# An antibody Fv against the ferredoxin domain of XylA

The target was the 2Fe-2S ferredoxin-type domain of XylA, the electron transfer component of Pseudomonas putida xylene/toluene monooxygenase.

Target sequence: PESTVSVRGQGFQFKVPRGQTILESALHQGIAFPHDCKVGSCGTCKYKLISGRVNELTSSAMGLSGDLYQSGYRLGCQCIPKEDLEIELDTVL

Starting Fv: VH: QITLKESGPTLVKPTQTLTLTCTFSGFSLSTGPSEISWIRQPPGKALEWLASIDWVDKKRYNPSLKSRLTVTKDTSKNQVVLTMTNMDPVDTATYYCARRPTNSDVYWGQGTLVTVSS VL: DIQMTQSPSSLSTSVGDRVTITCRASQDVDNDLAWYQQKPGKAPKLLIYDATRLQSGVASRFSGSGSGTDFTFTISSLQPEDVATYFCQQSYRGLWTFGQGTKLEIK

This is the structural model for those sequences.
Amino acid sequence: PESTVSVRGQGFQFKVPRGQTILESALHQGIAFPHDCKVGSCGTCKYKLISGRVNELTSSAMGLSGDLYQSGYRLGCQCIPKEDLEIELDTVL
Amino acid sequence: QITLKESGPTLVKPTQTLTLTCTFSGFSLSTGPSEISWIRQPPGKALEWLASIDWVDKKRYNPSLKSRLTVTKDTSKNQVVLTMTNMDPVDTATYYCARRPTNSDVYWGQGTLVTVSS
Amino acid sequence: DIQMTQSPSSLSTSVGDRVTITCRASQDVDNDLAWYQQKPGKAPKLLIYDATRLQSGVASRFSGSGSGTDFTFTISSLQPEDVATYFCQQSYRGLWTFGQGTKLEIK
């Protein structure tokens, strides 16, 4: 089963196959999701999780401050959706 | 330190409505991802999930009990309230609230025993 | 509704022995499965989340494996303080179901 990731305020959504990260799936579909390192250290793939749950891979918080993490920011390269998600991005896709 | 505490009546009569309050501290249901769930455990029996409410007011209910359950929150008071209608003696259980973050650190309250009896 | 079938219902074994408890889900729950320990009069304590990940502060003798429908919980070397009831719990897509529990005792 796939999960749908909806980007709040942009009228945009995309599917994430089971077992893939949000970033990996976005890039495979040609979606310009913000990224740099892809391994969770740089913070460039950050998004704000508005609704839904994710599996976070190890070290997912290394590229985020504790304040950002606590306010709902996560890294697209370190998150695998557990269900349909609603997210926010600073970047218009 | 995260804490959660259940409060409400310990005895209700059949057909009455139960209202339970979960008062919590050490986190906020208004500023970051968090979810409060209600779970009950009849004496000597398995746990049964009842309802959940998260920081963006998304609510979920056990489908077999949905018609009897309402969950709401008051983030200014750090409280979540469960209402369960038409109580019956089979609903006698210890009721827990629990905090679930995105991936770890599930924190449970101590539980409150609610007895449903005439 | 997703049913969790846990086995065995009870188990009596010796300190130092390996303990294995299984849960089977009535449908695929991916890796959205947790294992809990509960001692009498206490709330459940989370041991394993996402099927295989050890919760912070939990002893390394506890482990979990599996995905989809078949899950296994293992205590590699039973200690006296491990006497408790153990439950699996799935939370696939936000709805929770618990196994009936396994009561673990020492001979």

All structures and binding effects here were inferred by computation, and none was observed experimentally. Numbering runs sequentially along each chain. Binder residues carry VH or VL, and unprefixed residues belong to the target.

At the starting site, VL aspartates formed salt bridges with Arg18, Arg53 and Lys82. The VH loops lay against Leu49, Ile50 and Gly72 and made polar contacts with Arg74 and Glu83. Each trial altered the best design so far, called the parent, and was compared with it.

## CDR-H2 and the light-chain loops

Trial 1 made VH V56Y, where valine had grazed Ile50 and Ser51. The change left predicted binding about the same. Tyrosine rested against Arg8 and Ile50, but the added contact brought no evident benefit, and the parent stayed.

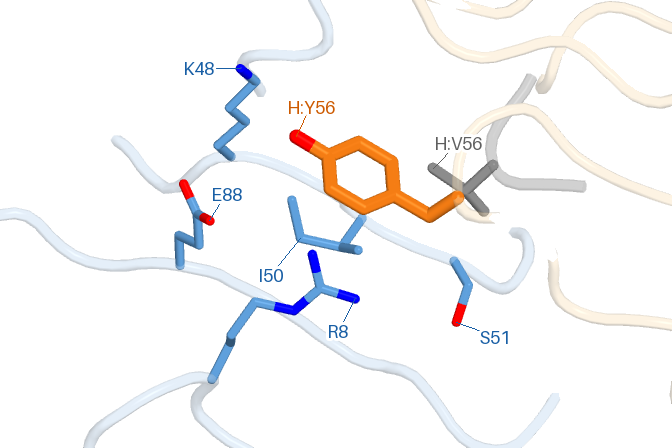
VH V56Y near Arg8, Ile50 and Ser51, with the old side chain gray, the new one orange and target residues blue. The close-ups each come from a single predicted structure, whose polar contacts are dashed; the description keeps to bonds found in a majority of the models.

Trial 2 made VL R93K, where arginine had brushed Pro1, Glu2, Arg53, Lys82 and Glu83. This variant was predicted to bind much like the parent. Lysine only skimmed Arg53, suggesting that those faint contacts mattered little, and it was not kept.

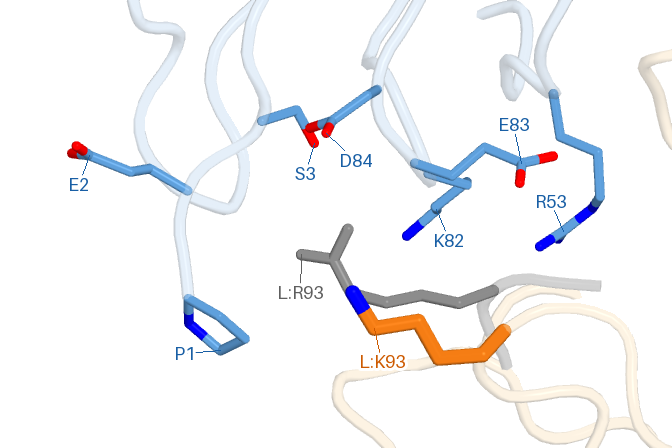
VL R93K near Pro1, Arg53 and Glu83.

Trial 3, VL R53N, replaced an arginine hydrogen-bonded to the Glu56 backbone. According to the prediction, binding was essentially unchanged. Asparagine made no lasting contact, though VH Asn103 settled against Glu56 and perhaps compensated. The parent stayed.

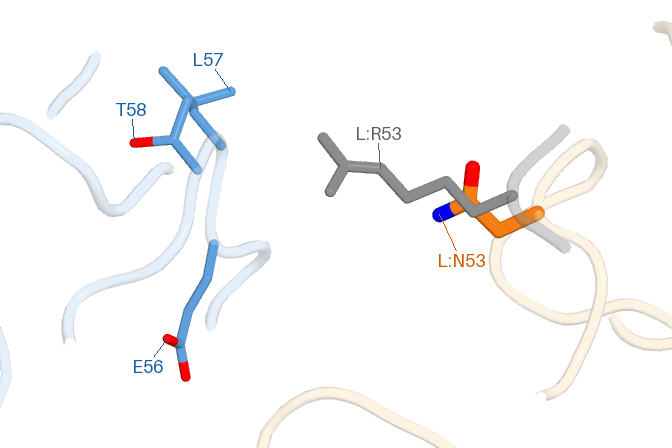
VL R53N near Glu56, Leu57 and Thr58.

Trial 4 combined VL D28E and VL D50L, whose aspartates had formed salt bridges with Arg18 and Lys82, respectively. The variant was predicted to bind worse and was dropped. It could not be placed reliably on the target. Removing an acid from a basic patch may have hurt, but neither change was tested alone.

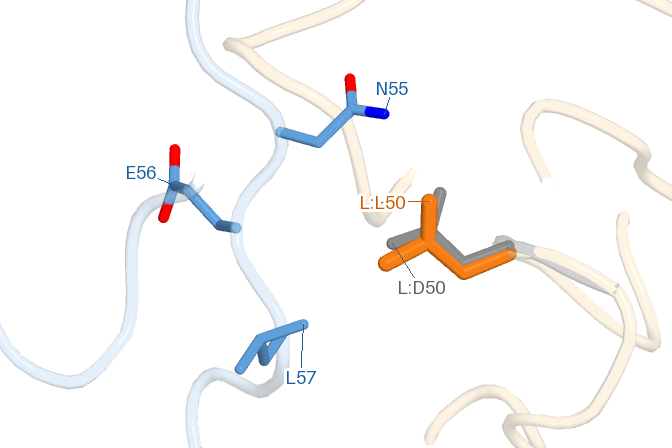
VL D50L near Asn55, Glu56 and Leu57, with the old binder laid onto the new pose.

## CDR-H3 and CDR-L3 around target Arg53

Trial 5 paired VH R100D with VL R53F. The VH arginine had lain against the like-charged Arg53, and the VL arginine had bonded to the Glu56 backbone. The pair rendered the binder about equally potent in the model and was not kept. Neither new residue held a contact, and the salt bridge from VL Asp32 to Arg53 disappeared, possibly offsetting any relief of repulsion.

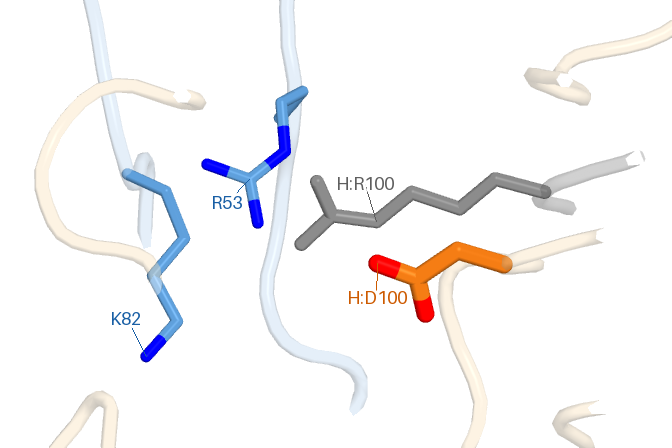
VH R100D near target Arg53 and Lys82.

Trial 6 joined VH T102V to VL R93H. The threonine had touched Leu49 and hydrogen-bonded to Arg74, while the arginine had made only glancing contacts. Modeling suggested far looser binding, and both changes were discarded. No dependable arrangement emerged. Valine resembles threonine but lacks its hydroxyl, a plausible cost that could not be separated from the histidine's effect.

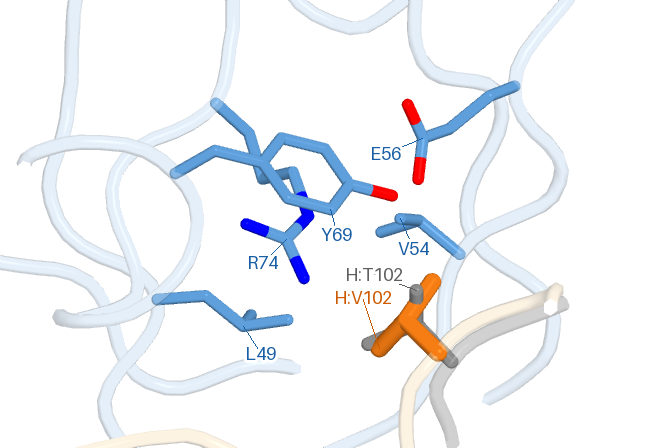
VH T102V near Leu49, Tyr69 and Arg74.

Trial 7 combined VH P101L and VL S91E. The proline had held no contact, and the serine had bonded to Arg53 through its own backbone. Together the changes improved predicted binding, giving a new parent. Leucine lay against Gln70, while glutamate kept the backbone bond and added packing and a salt bridge with Arg53. VH Thr102 lost its bond to Arg74. Either the added surface or the charge pairing could have outweighed that loss.

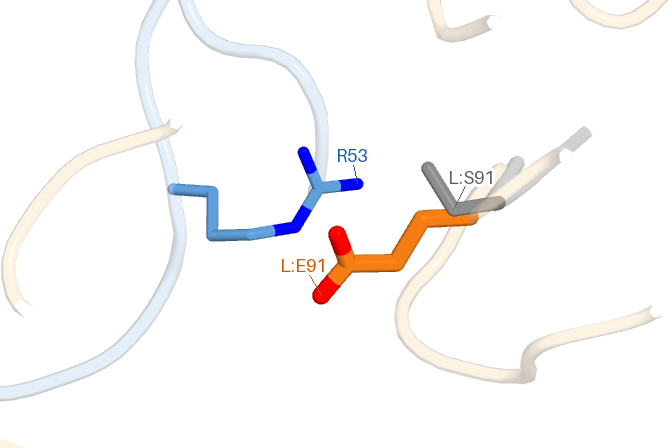
VL S91E beside target Arg53.

Trial 8 made VL R93L, where arginine now bonded to Ser3 and leaned on Glu83. Computed binding was much like the parent's, so the change was not kept. Leucine preserved the Glu83 contact, suggesting that neither the positive charge nor the Ser3 bond was essential.

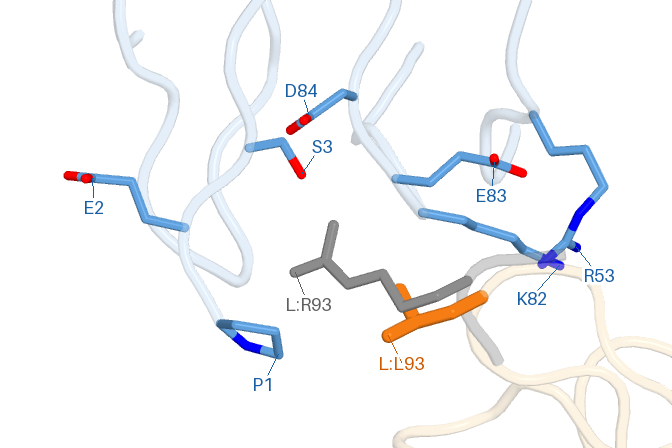
VL R93L near Ser3 and Glu83.

## The heavy-chain loops along Tyr69 to Arg74

Trial 9, VH P33F, replaced a CDR-H1 proline resting on Gly72. According to the prediction, the variant bound far worse, and it was rejected. With no trustworthy complex, contacts could not explain why. Phenylalanine may have been too bulky, or the loop may have needed proline's rigidity.

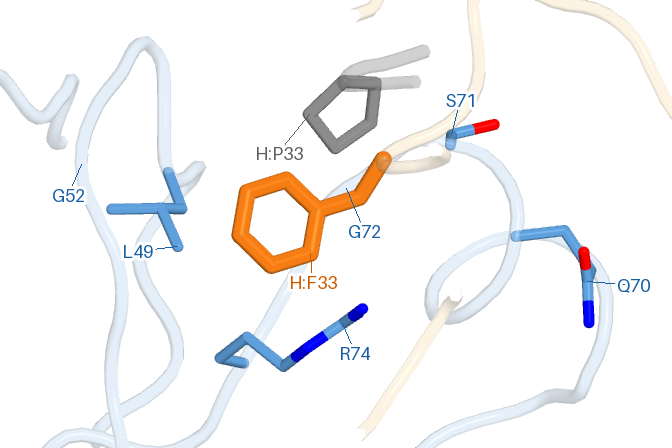
VH P33F near Leu49, Gly72 and Arg74.

Trial 10 made VH T102S, where threonine now lay against Tyr69. The variant was predicted to bind better and became the parent. Serine hydrogen-bonded to Tyr69, and the neighboring VH Leu101 backbone gained a bond to Arg74. Shedding a methyl group while keeping the hydroxyl probably let the loop settle into better bonding geometry.

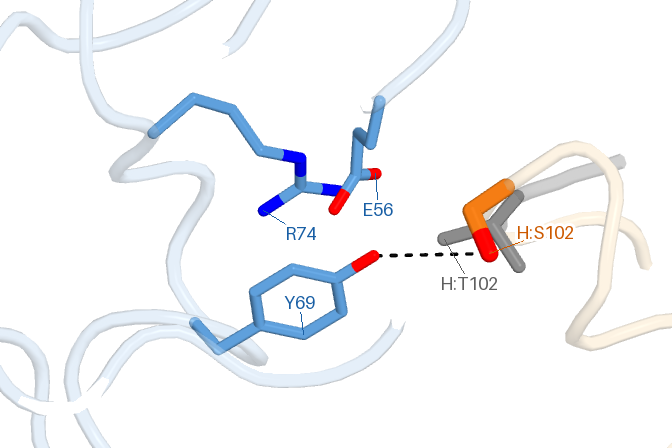
VH T102S near Tyr69 and Arg74.

Trial 11, VH L101Y, replaced the leucine that touched Tyr69 and Gln70 and bonded through its backbone to Arg74. The change was expected to render the binder less potent, so leucine stayed. Tyrosine kept the packing and bonded to the backbones of Tyr69, Gln70 and Gly72, but lost the Arg74 bond. Its larger ring may have shifted the loop at a cost the new bonds did not repay.

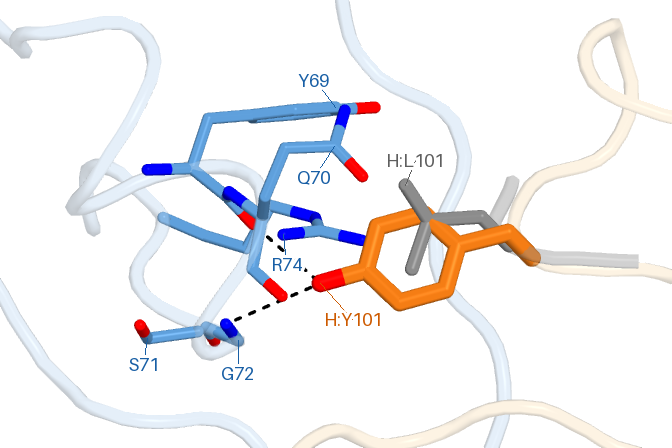
VH L101Y near Tyr69, Gln70, Gly72 and Arg74.

## CDR-H2 and CDR-H1

Trial 12 made VH D54N, where aspartate had only just reached Ser51. The modeled complex suggested tighter binding, and the change was carried forward. Asparagine hydrogen-bonded to Ser51, while VL Asp50 replaced VH Asn103 as a partner of Asn55. A neutral amide, able to donate as well as accept hydrogen bonds, probably suited this spot better than a charge.

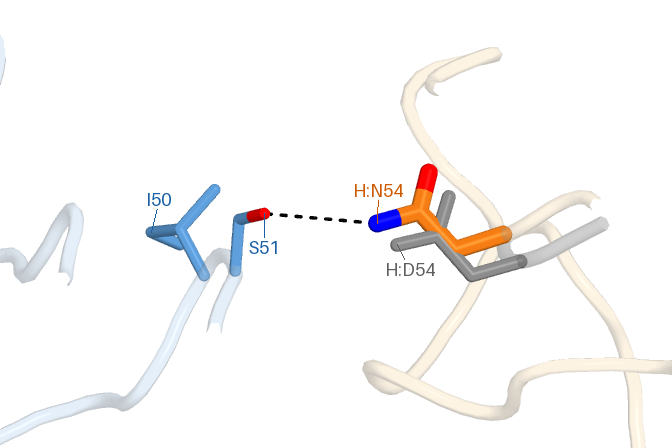
VH D54N near Ile50 and Ser51.

Trial 13 made VH S34T, at a serine with no persistent target contact. The change made predicted binding slightly worse and was dropped. Threonine did not engage the target either, so contacts left the small loss unexplained.

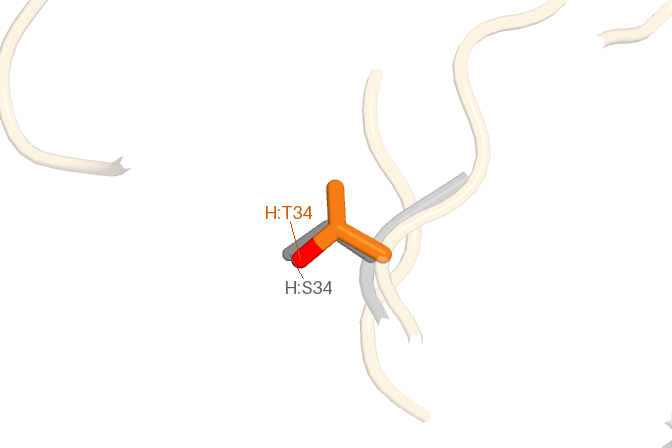
VH S34T, with no target residue close enough to be drawn.

## CDR-H3 and CDR-L3 facing Tyr69, Gln70 and Arg53

Trial 14 combined VH R99S and VH L101W. Arginine had hydrogen-bonded to Gln70, and leucine had contacted Tyr69, Gln70 and Arg74. The variant was predicted to bind far worse and was rejected. Serine lost the Gln70 bond, while tryptophan touched Tyr69 and Gln70 without the backbone bond to Arg74. Either loss could have contributed.

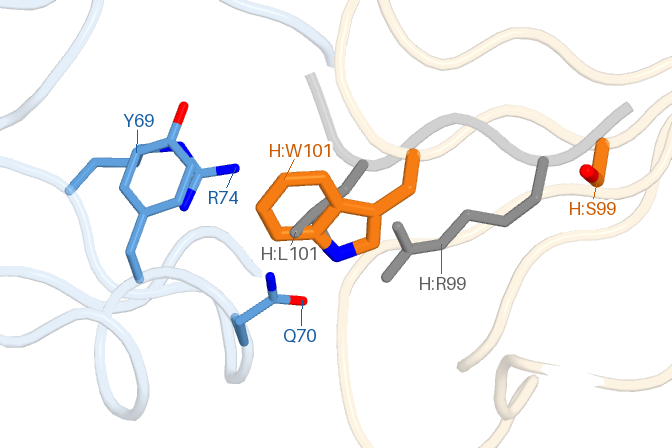
VH L101W and VH R99S near Tyr69, Gln70 and Arg74.

Trial 15 paired VH S102T with VL E91D, altering the serine bonded to Tyr69 and the glutamate paired with Arg53. The changes were expected to lower binding potency and were not kept. Threonine touched Tyr69 without bonding, and VH Leu101 lost its contacts. Aspartate retained the salt bridge and backbone bond but not the packing. Both side chains may have fitted less well despite their similar chemistry.

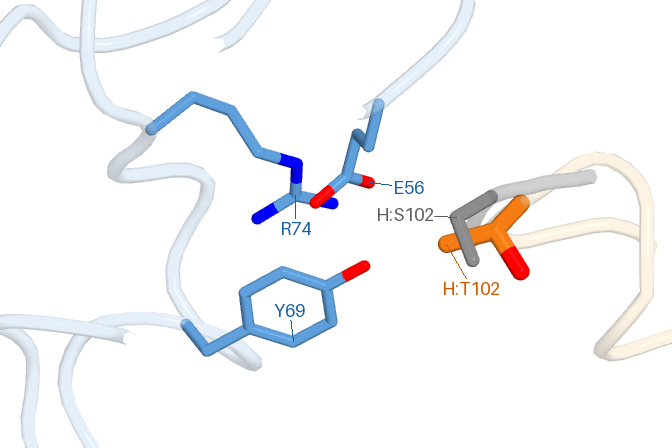
VH S102T near Glu56, Tyr69 and Arg74.

Trial 16 combined VL E91N and VL R93E. Glutamate had gripped Arg53, while arginine had skimmed Pro1, Arg53, Lys82 and Glu83. The modeled complex suggested looser binding, and the parent stayed. Asparagine hydrogen-bonded to Arg53 without the salt bridge or packing, and VL Glu93 remained peripheral. The lost charge pair was a likely cause, though this trial did not isolate it.

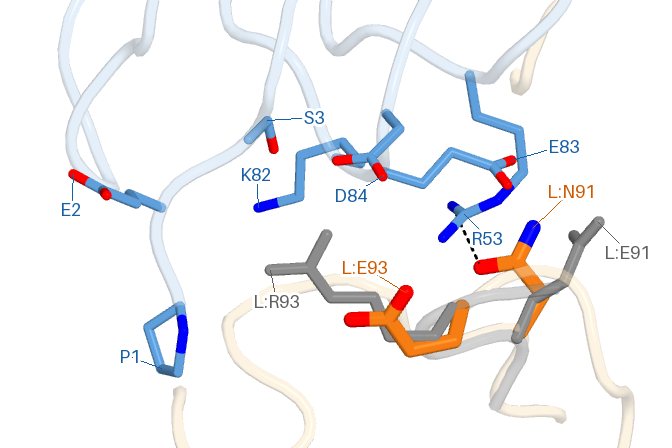
VL R93E and VL E91N near target Arg53, Lys82 and Glu83.

Trial 17 made VH S102T and VL E91S, returning the partners of Tyr69 and Arg53 to their starting identities. This made predicted binding far worse, and the variant was discarded. The Tyr69 hydrogen bond and the VH Leu101 bond to Arg74 vanished, and VL Ser91 offered Arg53 only hydrogen bonds. Trial 15 differed only in having VL Asp91 and suffered less, suggesting that the negative charge mattered.

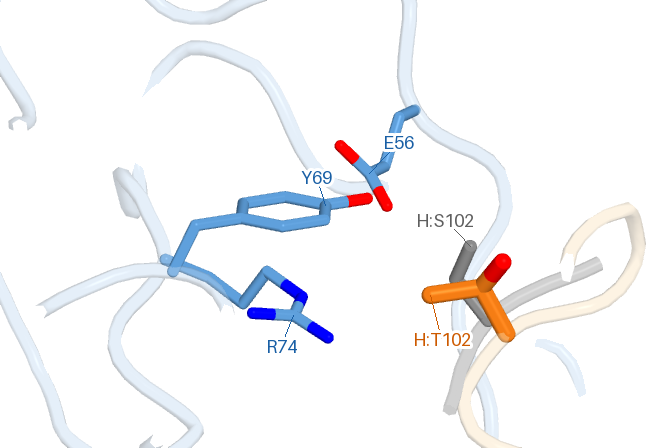
VH S102T beside Glu56, Tyr69 and Arg74.

Trial 18 made VL E91N alone, again replacing the glutamate paired with Arg53. Computed binding was looser, so glutamate stayed. Asparagine kept only the backbone bond. This isolated the position and supported the inference that a long acidic side chain helped through both charge and packing.

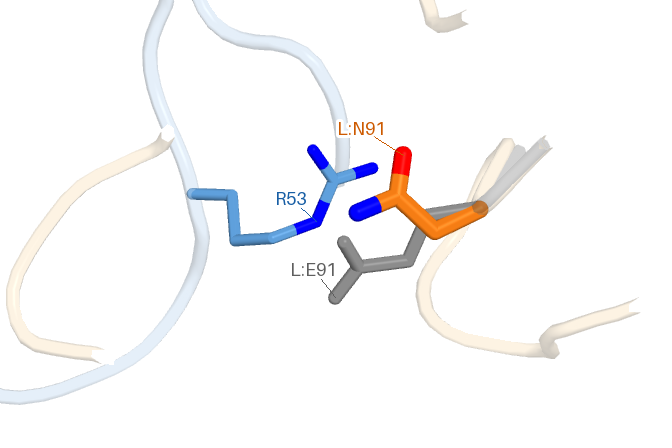
VL E91N beside target Arg53.

Trial 19, VH L101D, replaced the leucine contacting Tyr69, Gln70 and Arg74. According to the prediction, the variant bound far worse, and it was rejected. Aspartate held no target contact, and new bonds from its loop neighbors did not rescue it. A short, charged side chain probably favored water over the surface leucine had covered.

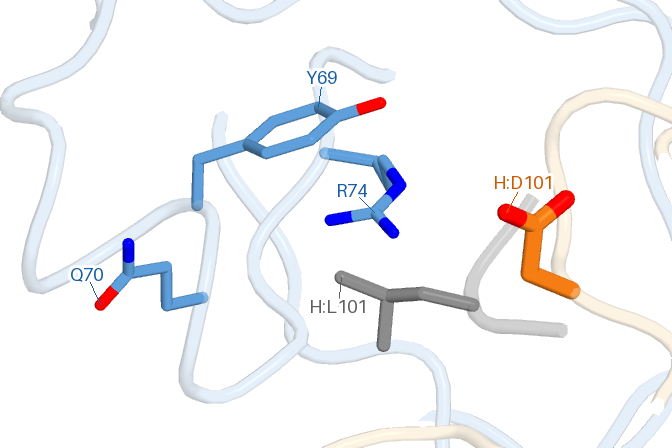
VH L101D near Tyr69, Gln70 and Arg74.

## The whole interface

The best design came from trial 12 and carried VH D54N, VH P101L, VH T102S and VL S91E. It was predicted to bind far better than the start, with a confidently modeled interface.

Final Fv: VH: QITLKESGPTLVKPTQTLTLTCTFSGFSLSTGPSEISWIRQPPGKALEWLASINWVDKKRYNPSLKSRLTVTKDTSKNQVVLTMTNMDPVDTATYYCARRLSNSDVYWGQGTLVTVSS VL: DIQMTQSPSSLSTSVGDRVTITCRASQDVDNDLAWYQQKPGKAPKLLIYDATRLQSGVASRFSGSGSGTDFTFTISSLQPEDVATYFCQQEYRGLWTFGQGTKLEIK

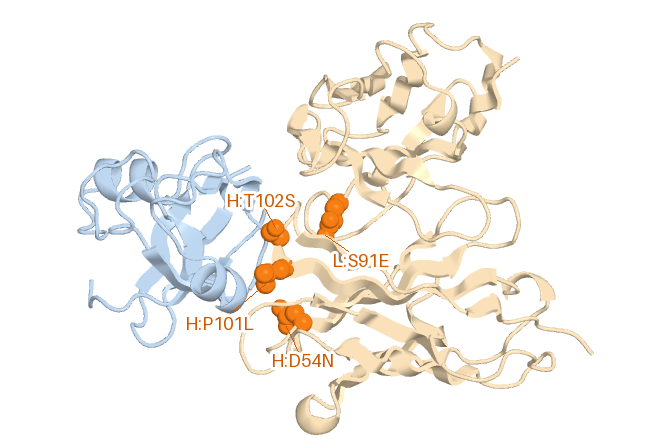
The final complex, with the target pale blue, the binder pale orange and side chains that differ from the start as orange spheres.

The predictions favored an acidic light-chain surface facing Arg18, Arg53 and Lys82, particularly VL Glu91, which both paired with Arg53 and lay against it. Along Tyr69 to Arg74, they favored a medium-sized hydrophobic residue, VH Leu101, beside a small hydroxyl-bearing one, VH Ser102. Opposite Ser51 they preferred the neutral amide of VH Asn54.

They disfavored phenylalanine in place of VH Pro33, tyrosine or aspartate at VH 101, and loss of the charge at VL 91. Replacing VH Arg99, VL Asp28 or VL Asp50 looked risky, though only paired changes tested them. The single changes tried at VH 56, VL 53 and VL 93 were tolerated but brought no predicted gain.